Interviewer: The target is a Paracoccaceae protein annotated as dihydrodipicolinate reductase, possibly just one domain of it. Its sequence is: MKSAAIAILLLIGASGAASAQEVWNRLKGLDLNNGLVAQRLRFDDGATQSFGEDGSTRYAGDTSRRGHWKVAEDKLCAAWPPTVDWACYRVHRSGDGKRLRFTAEDGSETFATYMSR

The binder is an antibody Fv with heavy (HC) and light (LC) chains, each numbered sequentially. It starts as: VH: QVQLPESGPRLVKPSETLSLTCSVSGESITSGNYEWTWIRQHPGKGLEWIGNILSNGLAIYSPSLKTRLTISIDTSKNQFYLRLNSATAADTAVYYCARSLIVNINGPYFDAGLGVWGQGTTVTVSS VL: DIVMTQSPLSLPVTPGEPASISCRSSQSLVDPFGKSKLDWYLQKPGQSPQLLIYLASNRASGVPDRFSGSGSGTYFTLKISRVEAEDVGVYYCMQNLQYPDTFGQGTKVEIK

Here is the predicted structure of the unmutated complex.
Amino acid sequence: MKSAAIAILLLIGASGAASAQEVWNRLKGLDLNNGLVAQRLRFDDGATQSFGEDGSTRYAGDTSRRGHWKVAEDKLCAAWPPTVDWACYRVHRSGDGKRLRFTAEDGSETFATYMSR
Amino acid sequence: QVQLPESGPRLVKPSETLSLTCSVSGESITSGNYEWTWIRQHPGKGLEWIGNILSNGLAIYSPSLKTRLTISIDTSKNQFYLRLNSATAADTAVYYCARSLIVNINGPYFDAGLGVWGQGTTVTVSS
Amino acid sequence: DIVMTQSPLSLPVTPGEPASISCRSSQSLVDPFGKSKLDWYLQKPGQSPQLLIYLASNRASGVPDRFSGSGSGTYFTLKISRVEAEDVGVYYCMQNLQYPDTFGQGTKVEIK
């Protein structure tokens, strides 16, 4: 059993479907990078995450982690030591610009809100 | 030259809050994606990591202290802070602030240890 | 928590002779890019710790060539090729792969 369980910790948030009434816009390439860099996110379960311009990421929750992130093939990819595997997600932003939706390869979704500065 | 002087009360009564300030001089606290870190050293003992904070306010705490611990940052004052509630004698220690070292070695950047340290401040928790 | 174990805990040395300190971690310290997240610090008497070696084998700025670090994964060594009187103090290894960051117990180096 490889490091898939640790990758799941990266984006553990409360499961929740976006309302059918919300507009979601895919973030790609530079827009995806700029939508994450220097931001602090709060997931629905209360955990937080930030994405450094230097490719670092920090997750603060029940178990906190240092990790690495990058944008590759228009997806957000992250790796969490001790694992060396990258897990990649499609990222959408809500129409009001306040929320993000992360979609894993298996189709599972997690949601986060940009935190106020 | 970056310097990290610690300040705060030297004597704290049991059950009260231990509060310390780290003042950053020689650079802006926002100048890099540094881990602004608190370390302590009990009398005659080794070093213990307490937690850190990023300039955007994301804080990470030692699990053993998490329920009593708050680390915060004020970028306009170029300072970060330690608050440890419900102090006991076991909290008696020298407290250090420190800044991470970030390096690029053939690829991504790494947090490569604690490159800058304050001089330390002794806090005694006693009646 | 990753436990860091240093050996020896006390190391009397003669100036001019080599010295070696080991550090073992309870888990691998290798990150996804192949770097071991292990540092060495020296705390001289009455002073704050200072970084000597980062990422297992890289000397920090201003650290003399007589200090070298080696190892990967779970076993690491700090070597001083020729000990000088100014090298006395307590040496600590530290890992920052997983929170909480943890230190070894320290190795006290002193002149015989």

What is the site like?

Designer: It spans strands bearing target Arg40, Arg58, Arg66 and His68, and loops bearing Asp54, Pro81 and Trp86. None of these binders has been made or assayed, so every structure and outcome is a prediction.

Interviewer: What does LC Pro32Ile, in CDR-L1, do?

Designer: The mutant ranks better and becomes the reference. Proline rests against target His68, Ala79, Pro81 and Val84. Isoleucine keeps these and reaches Trp86, though HC Phe110 loses touch with His68. The branched side chain probably fills this largely nonpolar patch more fully.

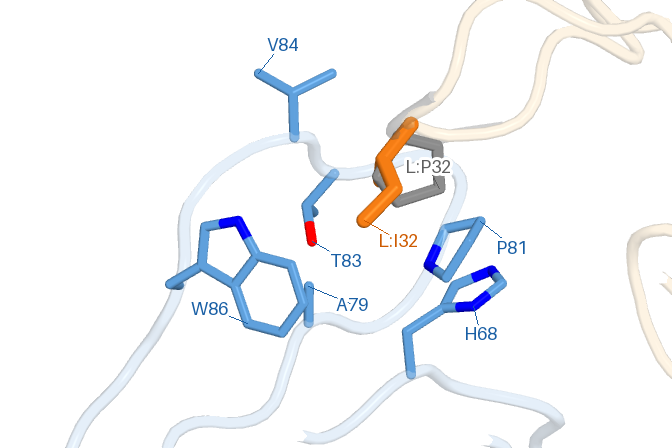
LC Pro32Ile near target His68, Pro81 and Trp86, with the old side chain gray, the new one orange and target residues blue. Throughout, dashed lines are the polar contacts of just the one model drawn; a bond that most other predictions lack is treated as absent in the text.

Interviewer: And HC Asn104Ser, in CDR-H3?

Designer: The ranking is essentially unchanged, so the reference stays. Neither side chain makes a lasting contact with the target.

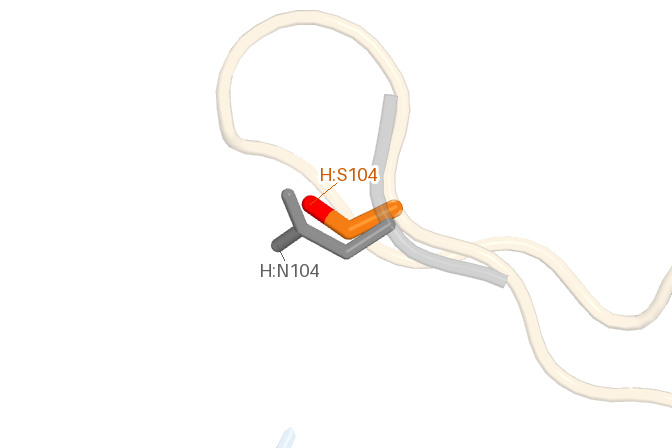
HC Asn104Ser, with no target residue near enough to draw.

Interviewer: What about HC Leu58Asn, in CDR-H2?

Designer: It ranks far worse. Leucine lies against target Arg40, Thr48, Gln49, Ser50, Arg58 and Ala60, while the mutant has no reliable placement. Those residues are mostly polar, but their carbon portions offer a surface that likely suits a hydrocarbon better than an amide.

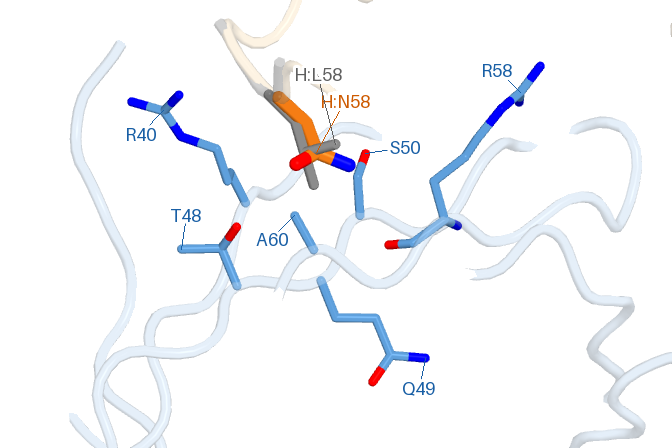
HC Leu58Asn overlaid on the earlier pose, near target Arg40, Ser50 and Arg58.

Interviewer: Suppose HC Asn33Thr in CDR-H1, HC Leu58Phe, and LC Tyr99Leu in CDR-L3 come together?

Designer: That mutant ranks far worse. HC Asn33 hydrogen-bonds to target Asp54 and Ser56, while LC Tyr99 lies along target Ser64, Arg65 and Arg66, hydrogen-bonding to the last. Neither replacement holds a contact. The binder shifts, HC Phe58 meets only target Arg58, and neighboring CDR-H2 contacts disappear. No single substitution can be blamed.

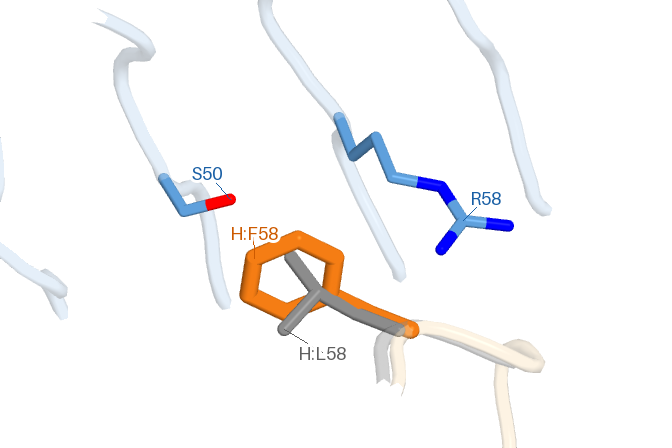
HC Leu58Phe near target Ser50 and Arg58, with the old binder overlaid on the new pose.

Interviewer: How does LC Asp101Asn, in CDR-L3, fare?

Designer: Far worse than the reference. Aspartate forms a salt bridge with target Arg66, and with asparagine no dependable complex emerges. The two are nearly the same shape, which suggests that the charge is what matters.

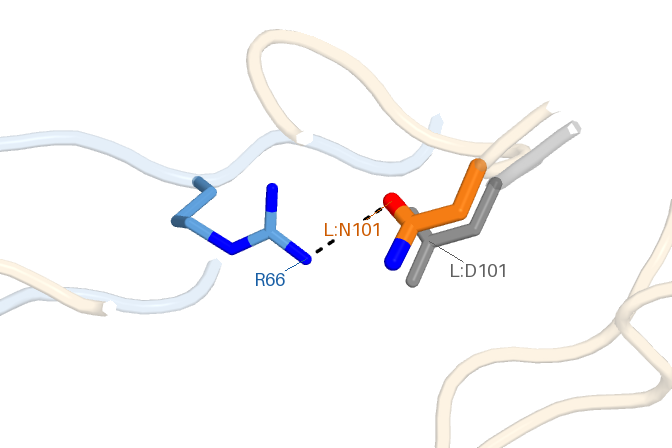
LC Asp101Asn beside target Arg66.

Interviewer: What happens with HC Leu58Arg, HC Asp111Glu in CDR-H3, and LC Tyr99Ile?

Designer: Together they rank far worse. The pose becomes uncertain, so I can only reason from the old contacts. The new arginine would face target Arg40 and Arg58, glutamate lengthens the side chain that forms a salt bridge with target Arg58, and isoleucine cannot make tyrosine's hydrogen bond to target Arg66. Any of these could hurt.

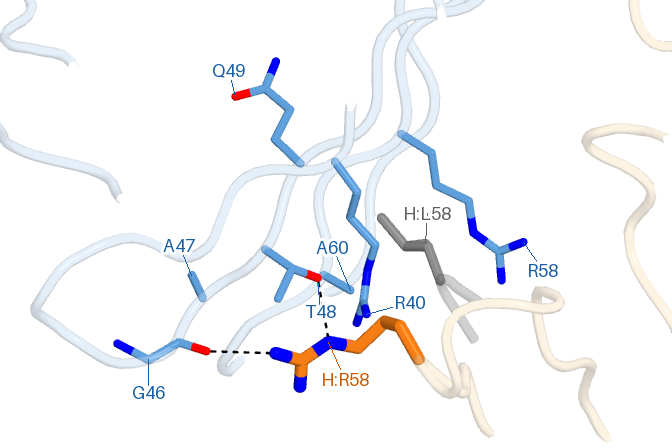
HC Leu58Arg near target Arg40, Gln49 and Arg58.

Interviewer: And HC Leu58Tyr alone?

Designer: It ranks far worse, with no convincing pose to replace leucine's packing across the strands. The ring's bulk or its hydroxyl might be hard to accommodate, but the contacts cannot say which.

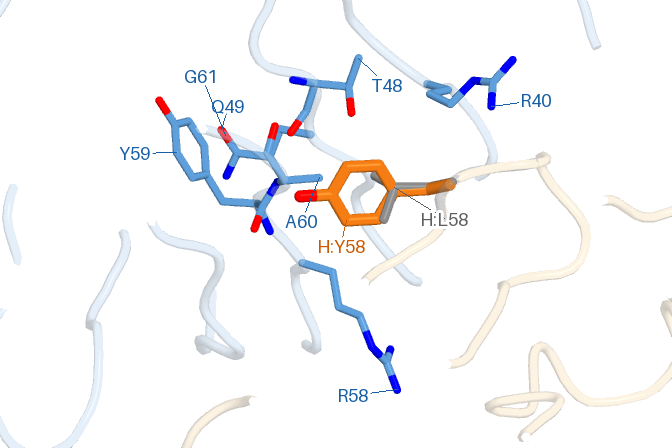
HC Leu58Tyr overlaid on the earlier pose, near target Arg40, Tyr59 and Gly61.

Interviewer: What if HC Leu58Gly removes that side chain?

Designer: The mutant ranks worse. Leucine's packing gives way to a backbone hydrogen bond with target Arg58. HC Asn52 also bonds to that arginine, and HC Asn56 settles against target Arg40. However, HC Asp111 loses its salt bridge, HC Gly57 its bond to target Arg40, and LC Ile32 its contact with target Ala79. The gains apparently cannot cover the losses.

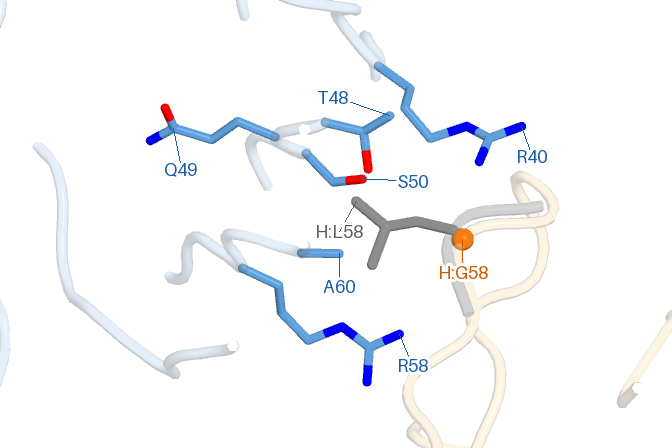
HC Leu58Gly near target Arg40, Ser50 and Arg58.

Interviewer: How about HC Leu58Phe with HC Ile102Phe and HC Asn104Ser, both in CDR-H3?

Designer: This combination ranks better, and all three carry into the new reference. HC Phe58 keeps leucine's contacts and adds target Tyr59. HC Phe102 presses against target Asp54, which isoleucine only grazed. HC Asn56 gains packing with target Arg40, while LC Phe33 leaves target Trp86.

HC Ser104 still makes no steady contact and was neutral alone, so the gain probably comes from one or both rings. Phenylalanine evidently can fit at HC 58, which hints that tyrosine's trouble was its hydroxyl and that the earlier phenylalanine mutant suffered from its other substitutions.

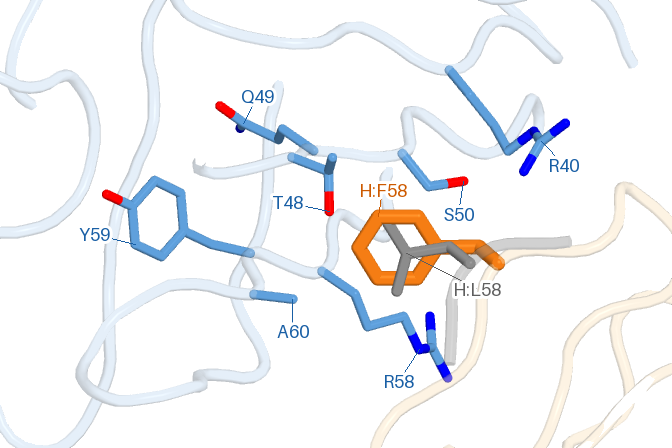
HC Leu58Phe near target Arg40, Arg58 and Tyr59.

Interviewer: What comes of HC Tyr109Met in CDR-H3, with LC Asn96Asp and LC Asp101Ser in CDR-L3?

Designer: They rank far worse, and the binder cannot be placed reliably. In the reference, HC Tyr109 leans on target Asp54, while target Arg66 holds both the LC Asn96 backbone and the LC Asp101 carboxylate. Losing that carboxylate may be enough, as the asparagine mutant suggests, but the effects are not separated here.

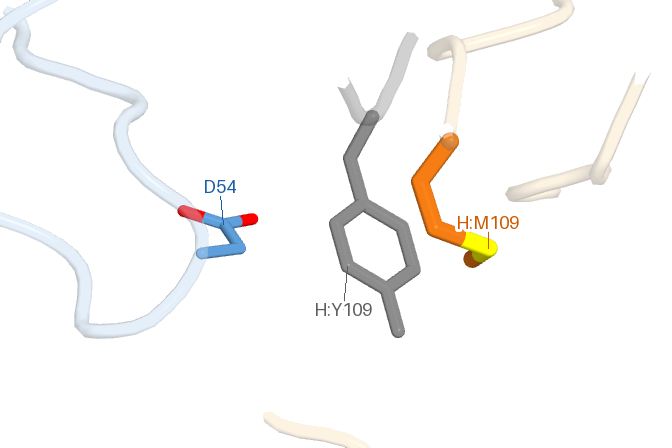
HC Tyr109Met overlaid on the earlier pose, beside target Asp54.

Interviewer: And LC Gln98Tyr, also in CDR-L3?

Designer: It ranks better and takes over as the reference. Glutamine only brushes target Pro81 and Pro82, whereas tyrosine packs against both, and LC Phe33 regains target Trp86. Aromatic faces pair well with proline rings, which plausibly explains the gain.

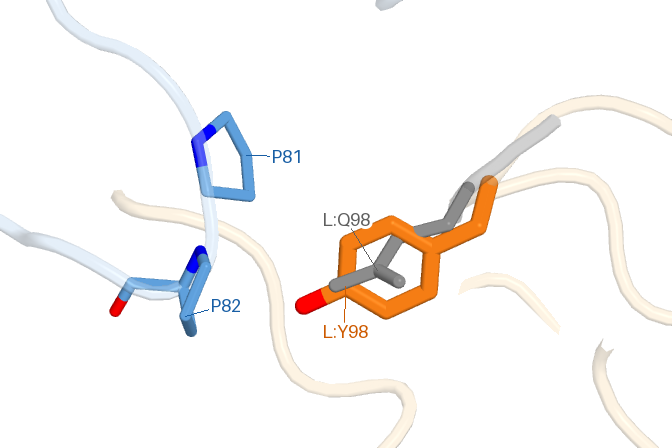
LC Gln98Tyr beside target Pro81 and Pro82.

Interviewer: Next door, what does LC Tyr99Lys do?

Designer: That mutant ranks far worse. Tyrosine nestles among target Arg58, Ser64, Arg65 and Arg66, with a hydrogen bond to Arg66, while lysine yields no trustworthy pose. It likely costs both by removing the ring and by bringing positive charge among arginines.

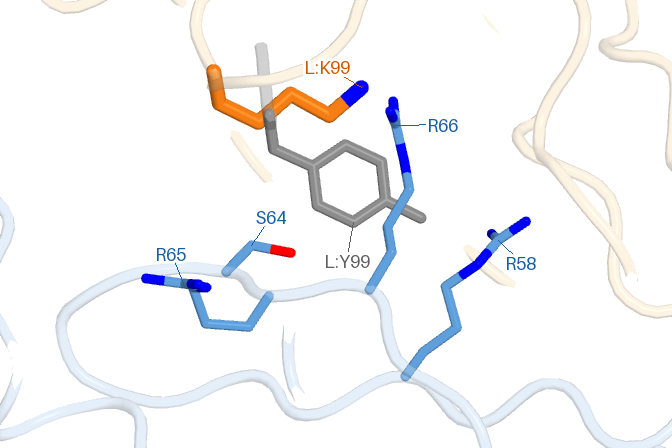
LC Tyr99Lys among target Arg58, Ser64, Arg65 and Arg66.

Interviewer: What about LC Tyr98Asp?

Designer: It ranks worse. Aspartate forms a salt bridge with target Arg65 but gives up the packing on Pro81 and Pro82, and HC Asn56 loses a hydrogen bond to the backbone of target Ala38. Covering the prolines seems worth more here than an extra charge pair.

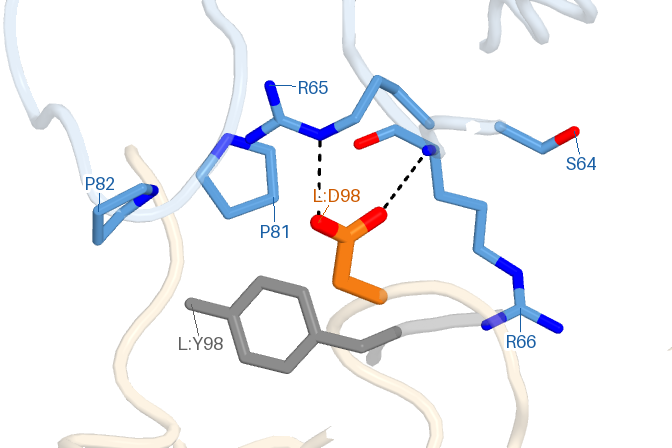
LC Tyr98Asp near target Arg65, Pro81 and Pro82.

Interviewer: How does LC Asp31Thr, in CDR-L1, compare?

Designer: Its ranking is far worse. Aspartate only skims target His68 and Pro81, and threonine skims just Pro81. LC Phe33 loses target Trp86, and HC Asn56 its bond to target Ala38. These modest changes do not explain so large a drop, though aspartate might help shape the loop.

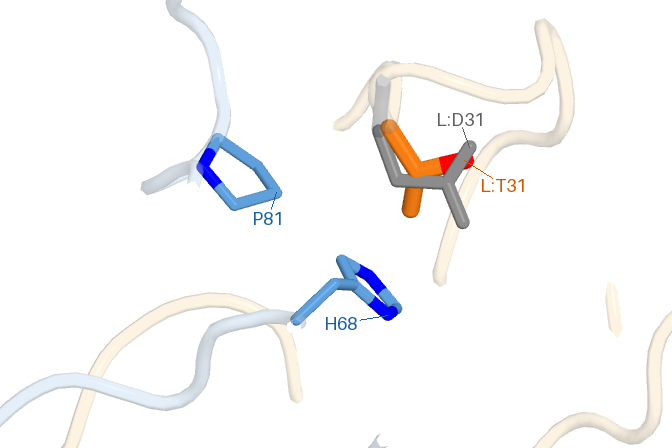
LC Asp31Thr near target His68 and Pro81.

Interviewer: And HC Asp111Ile?

Designer: The mutant ranks far worse and has no credible pose. Aspartate sits near the like charge of target Asp54 but forms a salt bridge with target Arg58. Isoleucine would remove both the repulsion and the bridge, so the bridge appears to matter more.

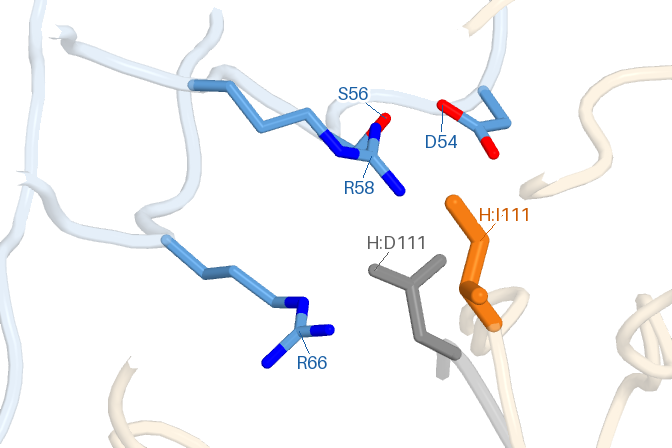
HC Asp111Ile overlaid on the earlier pose, near target Asp54 and Arg58.

Interviewer: What does HC Ile60His, in CDR-H2, give?

Designer: A far worse ranking. Isoleucine tucks against target Ala60 and Ser64, whereas histidine leaves the binding arrangement unresolved. A flat, polar ring may fit poorly against these small residues.

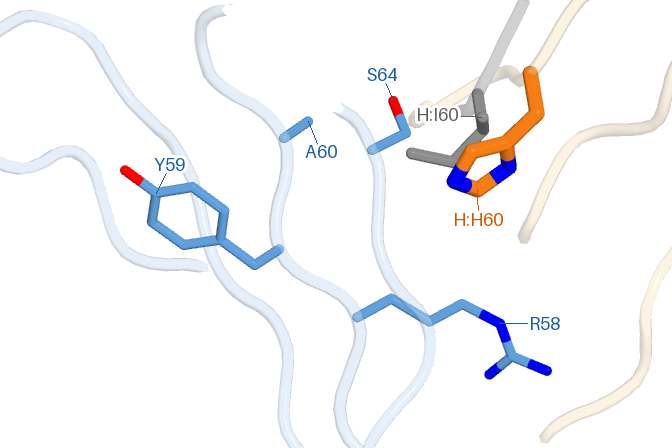
HC Ile60His near target Ala60 and Ser64.

Interviewer: And HC Phe58Leu, HC Ile60Leu and HC Asp111Glu together?

Designer: They rank far worse, conservative as they look, and no firm pose emerges. Leucine at HC 58 served in earlier references, so suspicion falls more on altered packing against target Ala60 and Ser64, or on the longer acid facing target Arg58. Neither substitution is isolated.

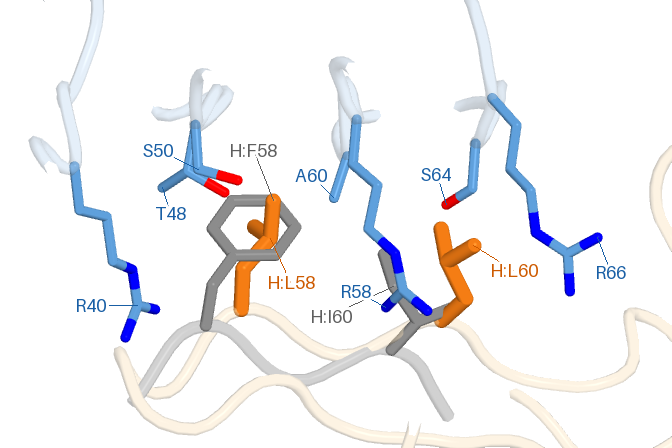
HC Phe58Leu and HC Ile60Leu near target Arg40, Arg58, Ala60 and Ser64.

Interviewer: Which design comes out best overall?

Designer: The one carrying HC Leu58Phe, HC Ile102Phe, HC Asn104Ser, LC Pro32Ile and LC Gln98Tyr. It ranks far better than the start, with a confidently predicted interface. Its sequence is: VH: QVQLPESGPRLVKPSETLSLTCSVSGESITSGNYEWTWIRQHPGKGLEWIGNILSNGFAIYSPSLKTRLTISIDTSKNQFYLRLNSATAADTAVYYCARSLFVSINGPYFDAGLGVWGQGTTVTVSS VL: DIVMTQSPLSLPVTPGEPASISCRSSQSLVDIFGKSKLDWYLQKPGQSPQLLIYLASNRASGVPDRFSGSGSGTYFTLKISRVEAEDVGVYYCMQNLYYPDTFGQGTKVEIK

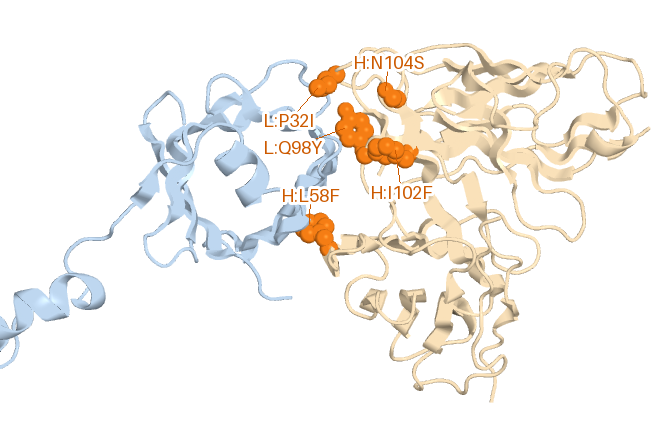
The final complex, with the target pale blue, the binder pale orange and side chains that differ from the start as orange spheres.

Interviewer: So what does this target want from a binder?

Designer: The predictions favor acidic partners for target Arg58 and Arg66. HC Asp111 pairs with the first, LC Asp101 with the second, and HC Glu35, never varied, with both. LC Tyr99 adds a ring and a hydrogen bond beside them.

Around that center, they favor well-fitted nonpolar surfaces: phenylalanine or leucine at HC 58 across the strands, isoleucine at HC 60 against target Ala60, isoleucine at LC 32 reaching target Trp86, and tyrosine at LC 98 over the target's prolines. HC Phe102 may help beside target Asp54, and LC Asp31 is worth keeping despite its light contact.

They disfavor neutralizing HC Asp111 or LC Asp101, putting positive charge near the target's arginines, placing polar side chains at HC 58 or HC 60, emptying HC 58, and trading the proline packing for a salt bridge.